# An antibody Fv against a fungal DUF5082 protein

The surface covered by this binder was almost entirely helical, with aromatic and aliphatic patches set among charged and polar side chains. It belonged to a DUF5082 domain-containing protein from Clonostachys, and the sequence used may represent a single domain. None of the designs was made or assayed: every structure and every effect on binding is a prediction.

Target sequence: MASITQLQYTEQRLAEEIQTTENTMAESVRRRKKLNEDFWPRYAQMGRHTDAAQQAKQQFQDDLHRMIEVEVLMKKRKTKLDAELANVRIQLDFLQ

Starting Fv: VH: EVQLQQSGAELVRPGALVKLSCKASGFISEGDELHWVKQRPEQGLELIGWIFPGKNDAIYDPKFQDKASITADTSSNTAYLQLSSLTSEDTAVYYCARSPWGESMYWGQGTTLTVSS VL: DIKMTQSPSSMSASLGESVTITCKASRDVRLYVSWYQQKPWKSPKTLIYYTVLLEDGVPSRFSGSGSGQDYSLTISSLESDDTATYYCLQDYDDSETFGSGTKLELK

Numbering runs sequentially along each chain rather than by an antibody scheme. Binder residues are marked VH or VL, and unmarked residues belong to the target. Each round altered the template, the best design up to that point.

## Round 1: VH E103S, VL Y50H and VL D94F

With VH E103S, VL Y50H and VL D94F, the design ranked worse and was dropped. In the template, VH Glu103 (CDR-H3) paired with Arg32 and hydrogen-bonded to Asn36, VL Tyr50 (CDR-L2) rested against Leu64 and Ile68, and VL Asp94 (CDR-L3) paired with Lys57. The variant could not be placed reliably, so its contacts were unknown, but removing both acids plausibly weakened the charge match.

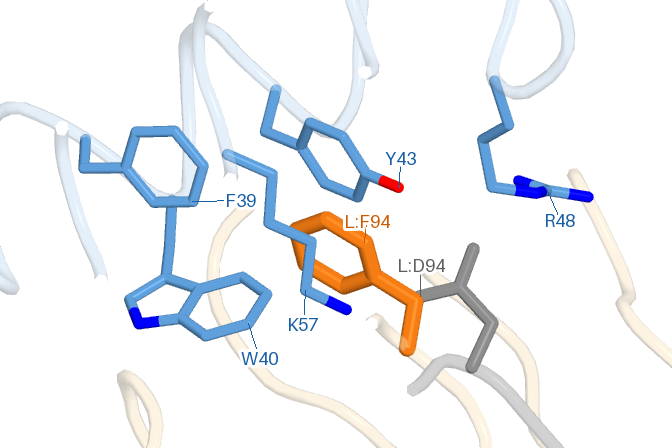
VL D94F laid onto the template's pose near Trp40, Tyr43 and Lys57, with the old side chain gray, the new one orange and target residues blue. Only one of the repeated predictions is pictured each time, with dashes for its possible hydrogen bonds; only those that persist from model to model count as bonds in the text.

## Round 2: VH E33D, VH E103R and VL Y50N

Combining VH E33D, VH E103R and VL Y50N ranked worse, leaving the starting template in place. No dependable binding position emerged. VH Glu33 had only grazed Trp40, so suspicion fell on the other changes: arginine could repel Arg32, and asparagine is a poor partner for Leu64 and Ile68.

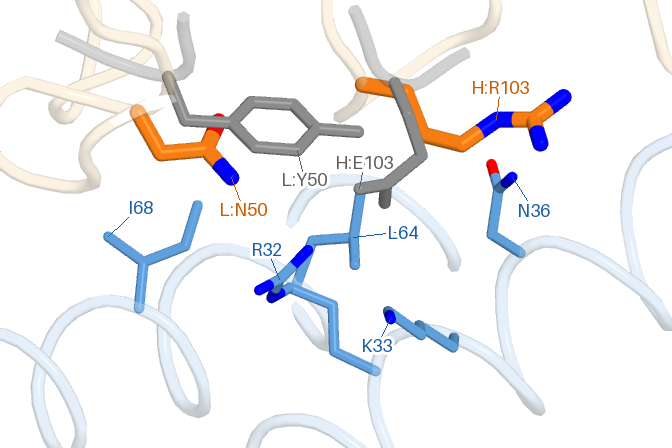
VL Y50N and VH E103R with Arg32, Asn36, Leu64 and Ile68.

## Round 3: VH E33Q

VH E33Q ranked better and became the template. Where glutamate had skimmed Trp40, this CDR-H1 glutamine settled against it, perhaps because a neutral amide is easier to bury beside an aromatic ring. The gain came even though VH Lys55 lost its hydrogen bond to the Gln45 backbone and VH Trp101 no longer lay against Trp40.

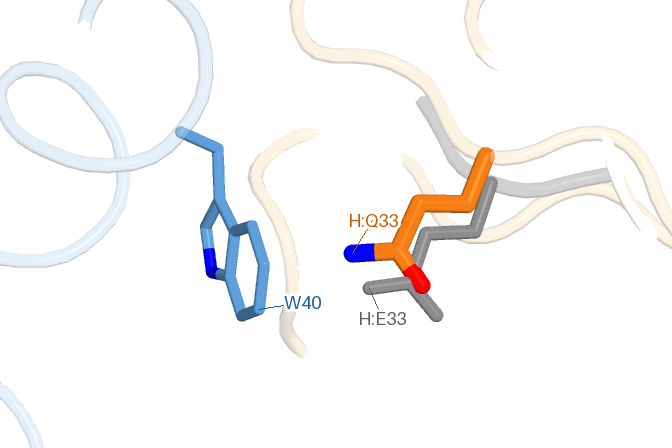
VH E33Q beside Trp40.

## Round 4: VH E30I, VH K55N, VH W101N and VL Y32F

Together, VH E30I, VH K55N, VH W101N and VL Y32F made binding more likely, by the model, and all were kept. VH Ile30 traded a hydrogen bond to Gln45 for nonpolar contact with Pro41 and Gln45. VH Asn55 bonded to the backbone of Ala44, which lysine had only brushed. VH Asn101 retained the contact with Glu37 and added a backbone hydrogen bond with Trp40, while VL Phe32 met Gln61 and Leu64 as tyrosine had. No single substitution could be credited.

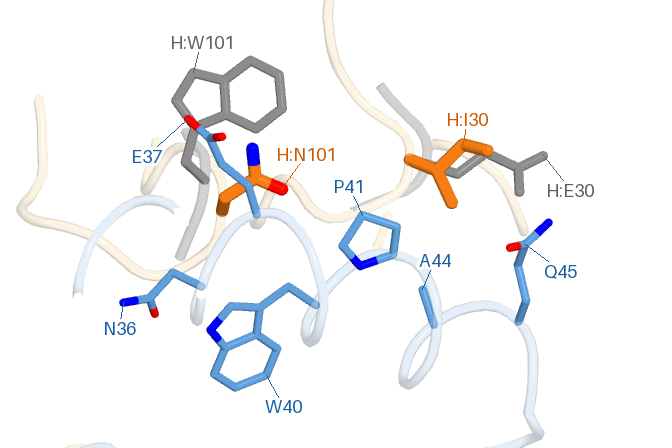
VH W101N and VH E30I with Glu37, Trp40, Pro41 and Gln45.

## Round 5: VH I59V, VL L31I and VL Y92Q

The design bearing VH I59V, VL L31I and VL Y92Q ranked better and took over as template. VH Val59 stayed against Arg48. In CDR-L1, VL Ile31 reached Leu64 and Ile68 as well as His65, the leucine's partner, suggesting that its branching suited this patch. VL Gln92 kept the backbone hydrogen bond with Gln61 and replaced ring contact with a further hydrogen bond. Their separate contributions were unresolved.

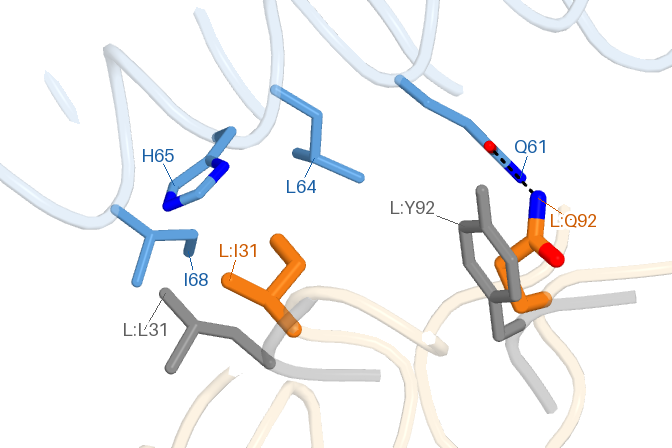
VL L31I and VL Y92Q with Gln61, Leu64, His65 and Ile68.

## Round 6: VL Y50F, VL L53F and VL D94F

VL Y50F, VL L53F and VL D94F left the design far less likely to bind, by the model, and were discarded. VL Phe94 touched a broad area including Phe39, Trp40, Tyr43 and Phe60, but gave up the aspartate's salt bridges to Arg48 and Lys57 and its hydrogen bond to Tyr43. VL Phe50 lost the tyrosine's hydrogen bond to Asn36 and contact with Arg32, while VL Phe53 reached Glu71 as well as Ile68. VL Gln92 also stopped bonding to Gln61. Added nonpolar contact apparently could not replace these polar pairings.

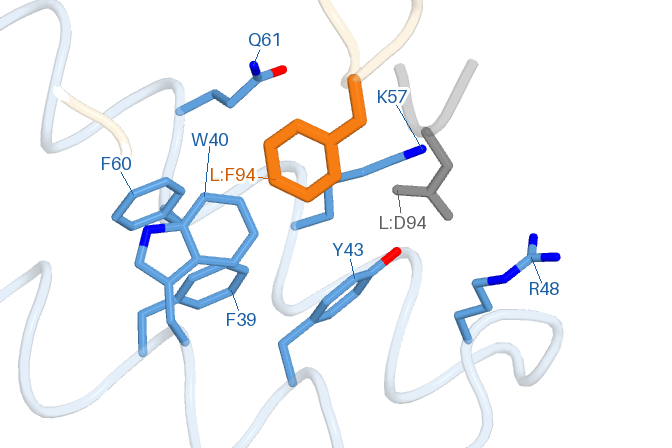
VL D94F among Phe39, Trp40, Tyr43, Arg48, Lys57 and Phe60.

## Round 7: VL F32T

On its own, VL F32T ranked worse and was rejected. The phenyl ring had covered Gln61 and Leu64, whereas threonine scarcely reached Gln61. The neighboring VL Arg30 and VL Ile31 also lost contact with Gln61 and Leu64, respectively, so the ring may have helped seat the whole loop.

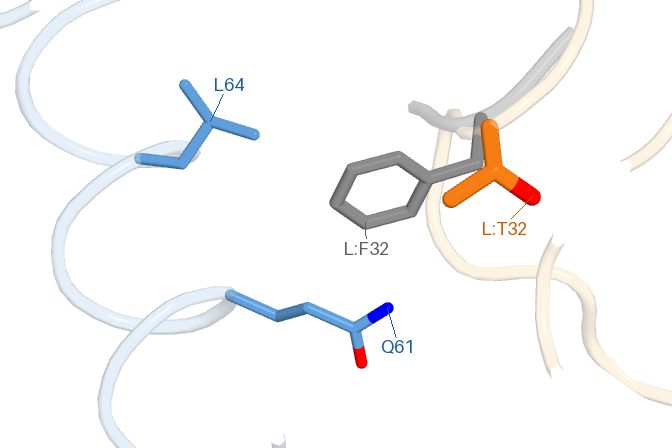
VL F32T opposite Gln61 and Leu64.

## Round 8: VH G102K

VH G102K ranked about the same, and the template stood. Glycine had made only glancing contact with Asn36 and Trp40. Lysine lay against Trp40, but VH Gln33 ceased to, so one contact may simply have replaced another.

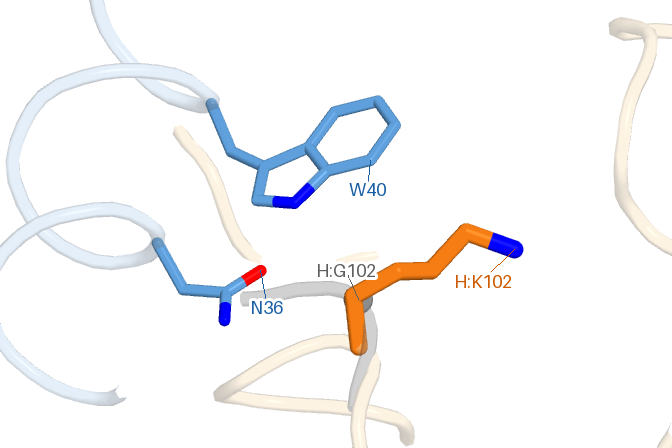
VH G102K near Asn36 and Trp40.

## Round 9: VH I30V, VH D57Y and VL R30Y

The set VH I30V, VH D57Y and VL R30Y ranked worse and was not retained. The shorter VH Val30 kept Pro41 but lost Gln45. VH Tyr57 and VL Tyr30 formed hydrogen bonds to Arg48 and Asp62, respectively, where the template had salt bridges. Neutral partners may have served these charged residues less well.

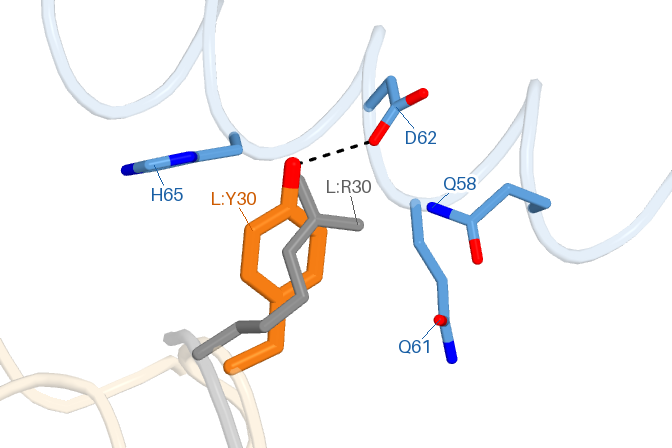
VL R30Y with Gln61, Asp62 and His65.

## Round 10: VH F52S, VH N101V, VL R30Y and VL Y50A

After VH F52S, VH N101V, VL R30Y and VL Y50A, the design ranked far worse and was set aside. Its placement was too uncertain to assign contacts. The substitutions removed the VH ring over Trp40, Tyr43 and Ala44, the amide beside Asn36 and Glu37, the charge facing Asp62, and the VL ring over Leu64 and Ile68. Any of these might have mattered.

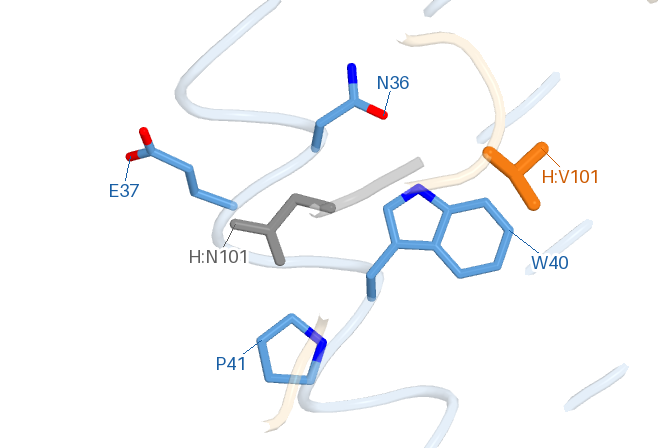
VH N101V laid onto the template's pose near Asn36, Glu37 and Trp40.

## Round 11: VH G31N, VH G102L, VL I31L and VL Y50M

Introducing VH G31N, VH G102L, VL I31L and VL Y50M made binding far less likely, by the model, so none was kept. VH Asn31 met Pro41 and VH Leu102 met Trp40, but VH Gln33 and VH Asn101 lost their hold on Trp40, possibly through crowding. VL Leu31 retained only His65, and VL Met50 only Ile68, so both let go of Leu64 and the hydrogen bond to Asn36 vanished.

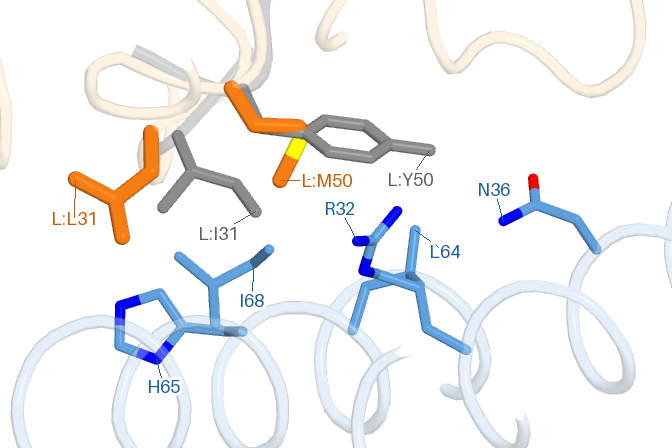
VL Y50M and VL I31L with Asn36, Leu64, His65 and Ile68.

## Round 12: VH N101S

The ranking after VH N101S was essentially unchanged, and asparagine stayed. Serine merely brushed Asn36 and Trp40, without the asparagine's contact with Glu37 or backbone hydrogen bond with Trp40. Those interactions seemed to contribute little.

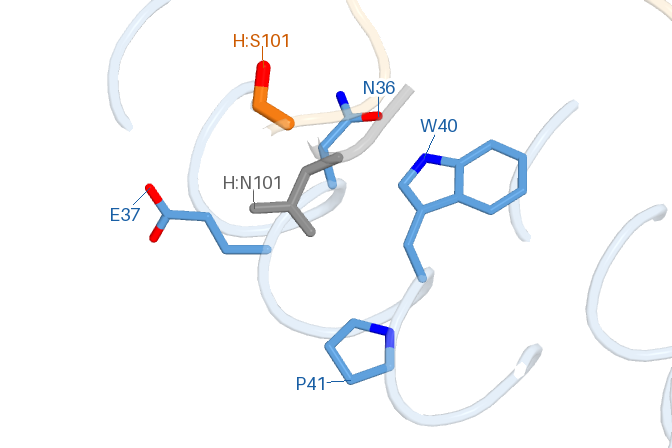
VH N101S near Asn36, Glu37 and Trp40.

## Round 13: VL Q92Y

The reversion VL Q92Y ranked level with the template, which was retained. Tyrosine preserved the backbone hydrogen bond with Gln61 and exchanged the other hydrogen bond for ring contact. This suggested that the gain in round 5 owed more to VL L31I or VH I59V.

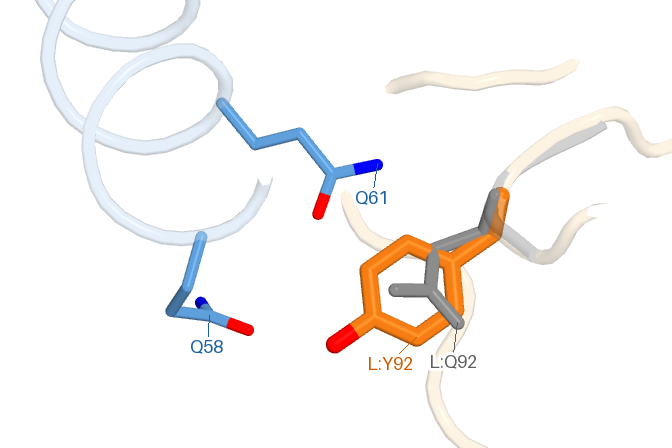
VL Q92Y beside Gln58 and Gln61.

## Round 14: VH F52Q

VH F52Q left the design about as likely to bind, by the model, and was not adopted. In CDR-H2, phenylalanine had covered Trp40, Tyr43 and Ala44. Glutamine still touched Ala44 and hydrogen-bonded to the backbone of Trp40 and Ala44, while VH Asp57 swapped its Arg48 salt bridge for a backbone hydrogen bond. The new bonds may have offset the losses.

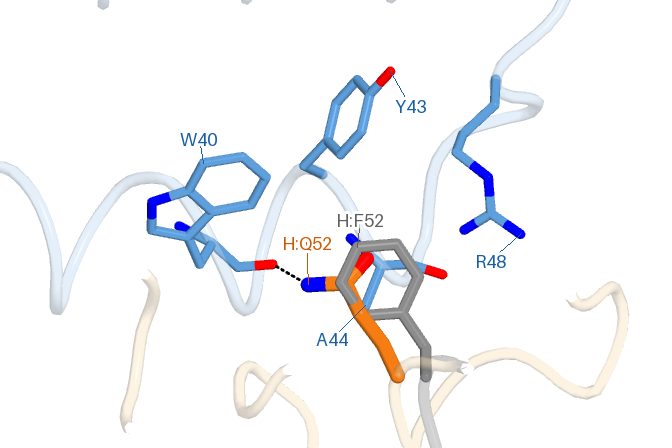
VH F52Q with Trp40, Tyr43, Ala44 and Arg48.

## Round 15: VL L53T

With VL L53T the ranking held steady, and the template was unchanged. Leucine had leaned on Ile68, whereas threonine only skimmed Ile68 and Arg32. The contact was probably dispensable, perhaps because VL Ile31 and VL Tyr50 also covered Ile68.

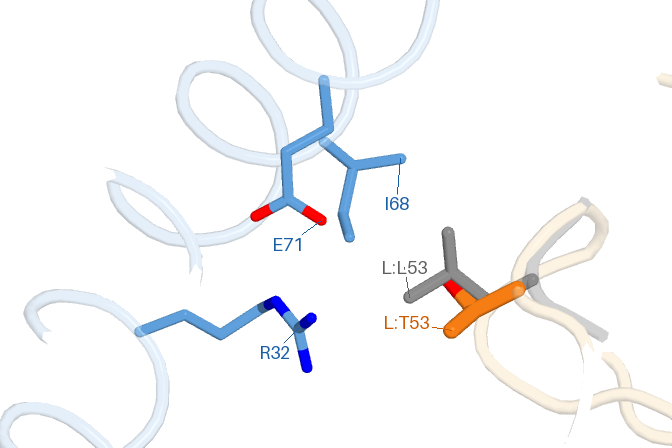
VL L53T near Arg32, Ile68 and Glu71.

## Round 16: VH N55S, VL I31L, VL Q92Y and VL D93N

The combination of VH N55S, VL I31L, VL Q92Y and VL D93N ranked worse and was dropped. VH Ser55 kept the bond to the Ala44 backbone, and VL Tyr92, already tolerated alone, kept its backbone bond with Gln61. VL Leu31 touched His65 and Ile68 but again missed Leu64, a plausible cause. VL Asn93 made only faint contacts, though losing a negative charge near Lys57 may also have counted.

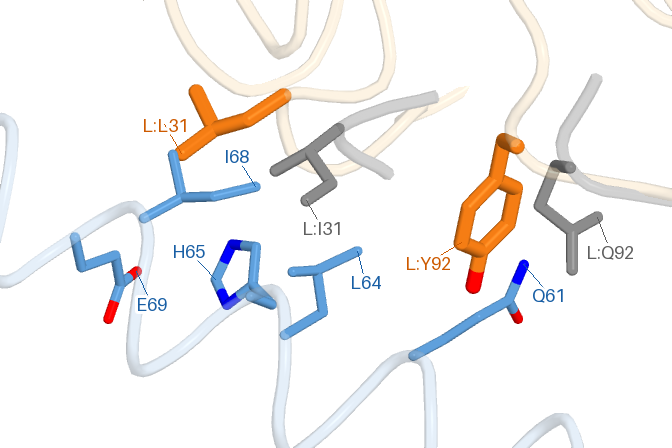
VL I31L and VL Q92Y with Gln61, Leu64, His65 and Ile68.

## Round 17: VH G31L, VH A58D and VL F32L

Taken together, VH G31L, VH A58D and VL F32L ranked far worse and were rejected. VH Leu31 filled space against Trp40 and Pro41, and VH Asp58 paired with Arg48, but VH Gln33 left Trp40, VH Asn55 lost its hydrogen bond and VH Asp57 lost its salt bridge. VL Leu32 made no lasting contact with the target, which echoed round 7 and suggested a need for the ring.

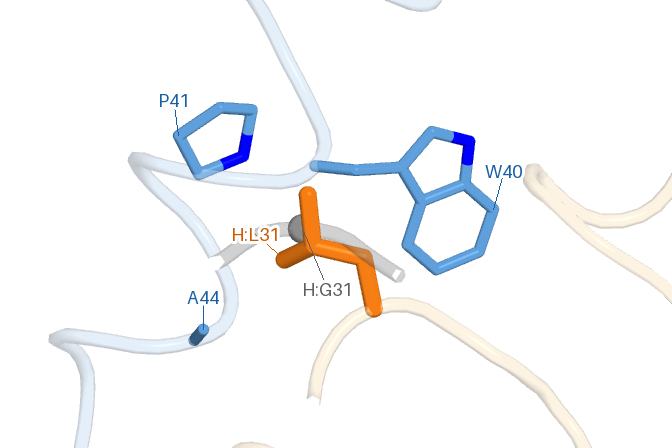
VH G31L beside Trp40, Pro41 and Ala44.

## Round 18: VH N55P

VH N55P ranked neither better nor worse, so asparagine remained. Proline could not donate a hydrogen bond to the Ala44 backbone and rested against that residue instead, apparently an even exchange.

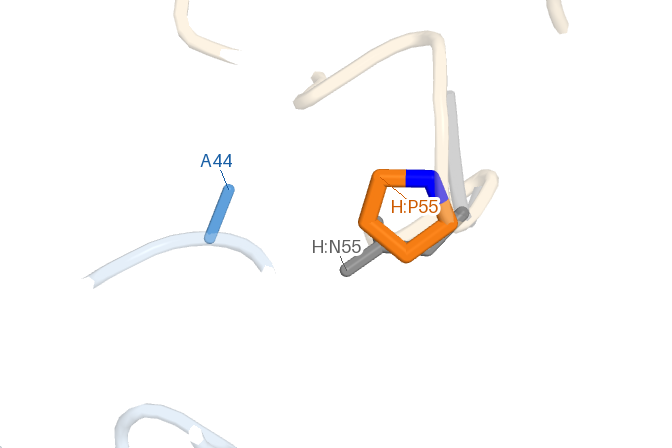
VH N55P beside Ala44.

## The resulting design

The best design was the template from round 5, which ranked far better than the start and had a confidently predicted interface. It carried VH E30I, E33Q, K55N, I59V and W101N, with VL L31I, Y32F and Y92Q.

Final Fv: VH: EVQLQQSGAELVRPGALVKLSCKASGFISIGDQLHWVKQRPEQGLELIGWIFPGNNDAVYDPKFQDKASITADTSSNTAYLQLSSLTSEDTAVYYCARSPNGESMYWGQGTTLTVSS VL: DIKMTQSPSSMSASLGESVTITCKASRDVRIFVSWYQQKPWKSPKTLIYYTVLLEDGVPSRFSGSGSGQDYSLTISSLESDDTATYYCLQDQDDSETFGSGTKLELK

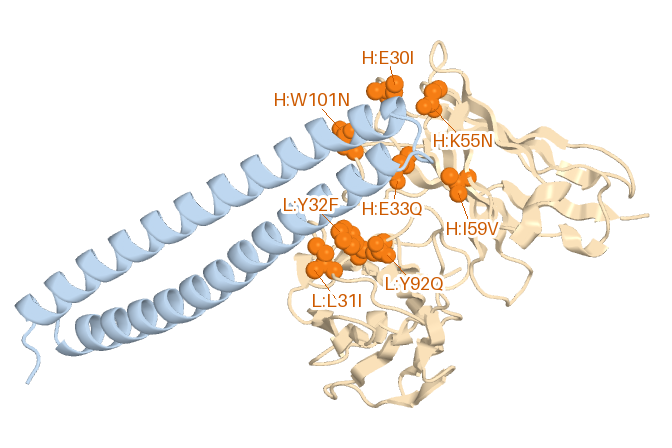
The final complex, with the target pale blue, the binder pale orange and side chains that differ from the start as orange spheres.

## What the target wants from a binder

The predictions favored an aromatic ring at VL 32 over Gln61 and Leu64, and neutral glutamine rather than glutamate at VH 33 beside Trp40. Single substitutions supported both preferences. Grouped substitutions pointed, less firmly, to isoleucine at VL 31 and VH 30, and to tyrosine at VL 50, whose ring covered Leu64 and Ile68 while its hydroxyl could reach Asn36.

Matched charges also appeared favored, though none was tested alone: VH Glu103 facing Arg32 and Lys33, VL Asp94 facing Arg48 and Lys57, VH Asp57 facing Arg48, and VL Arg30 facing Asp62. There was more latitude at VH 52, 55, 101 and 102 and VL 53 and 92, each of which tolerated an alternative.

The predictions argued against removing the ring at VL 32, replacing VL Tyr50, trading charged partners for aromatic bulk, and possibly enlarging VH Gly31. New contacts tended not to help when they displaced existing ones.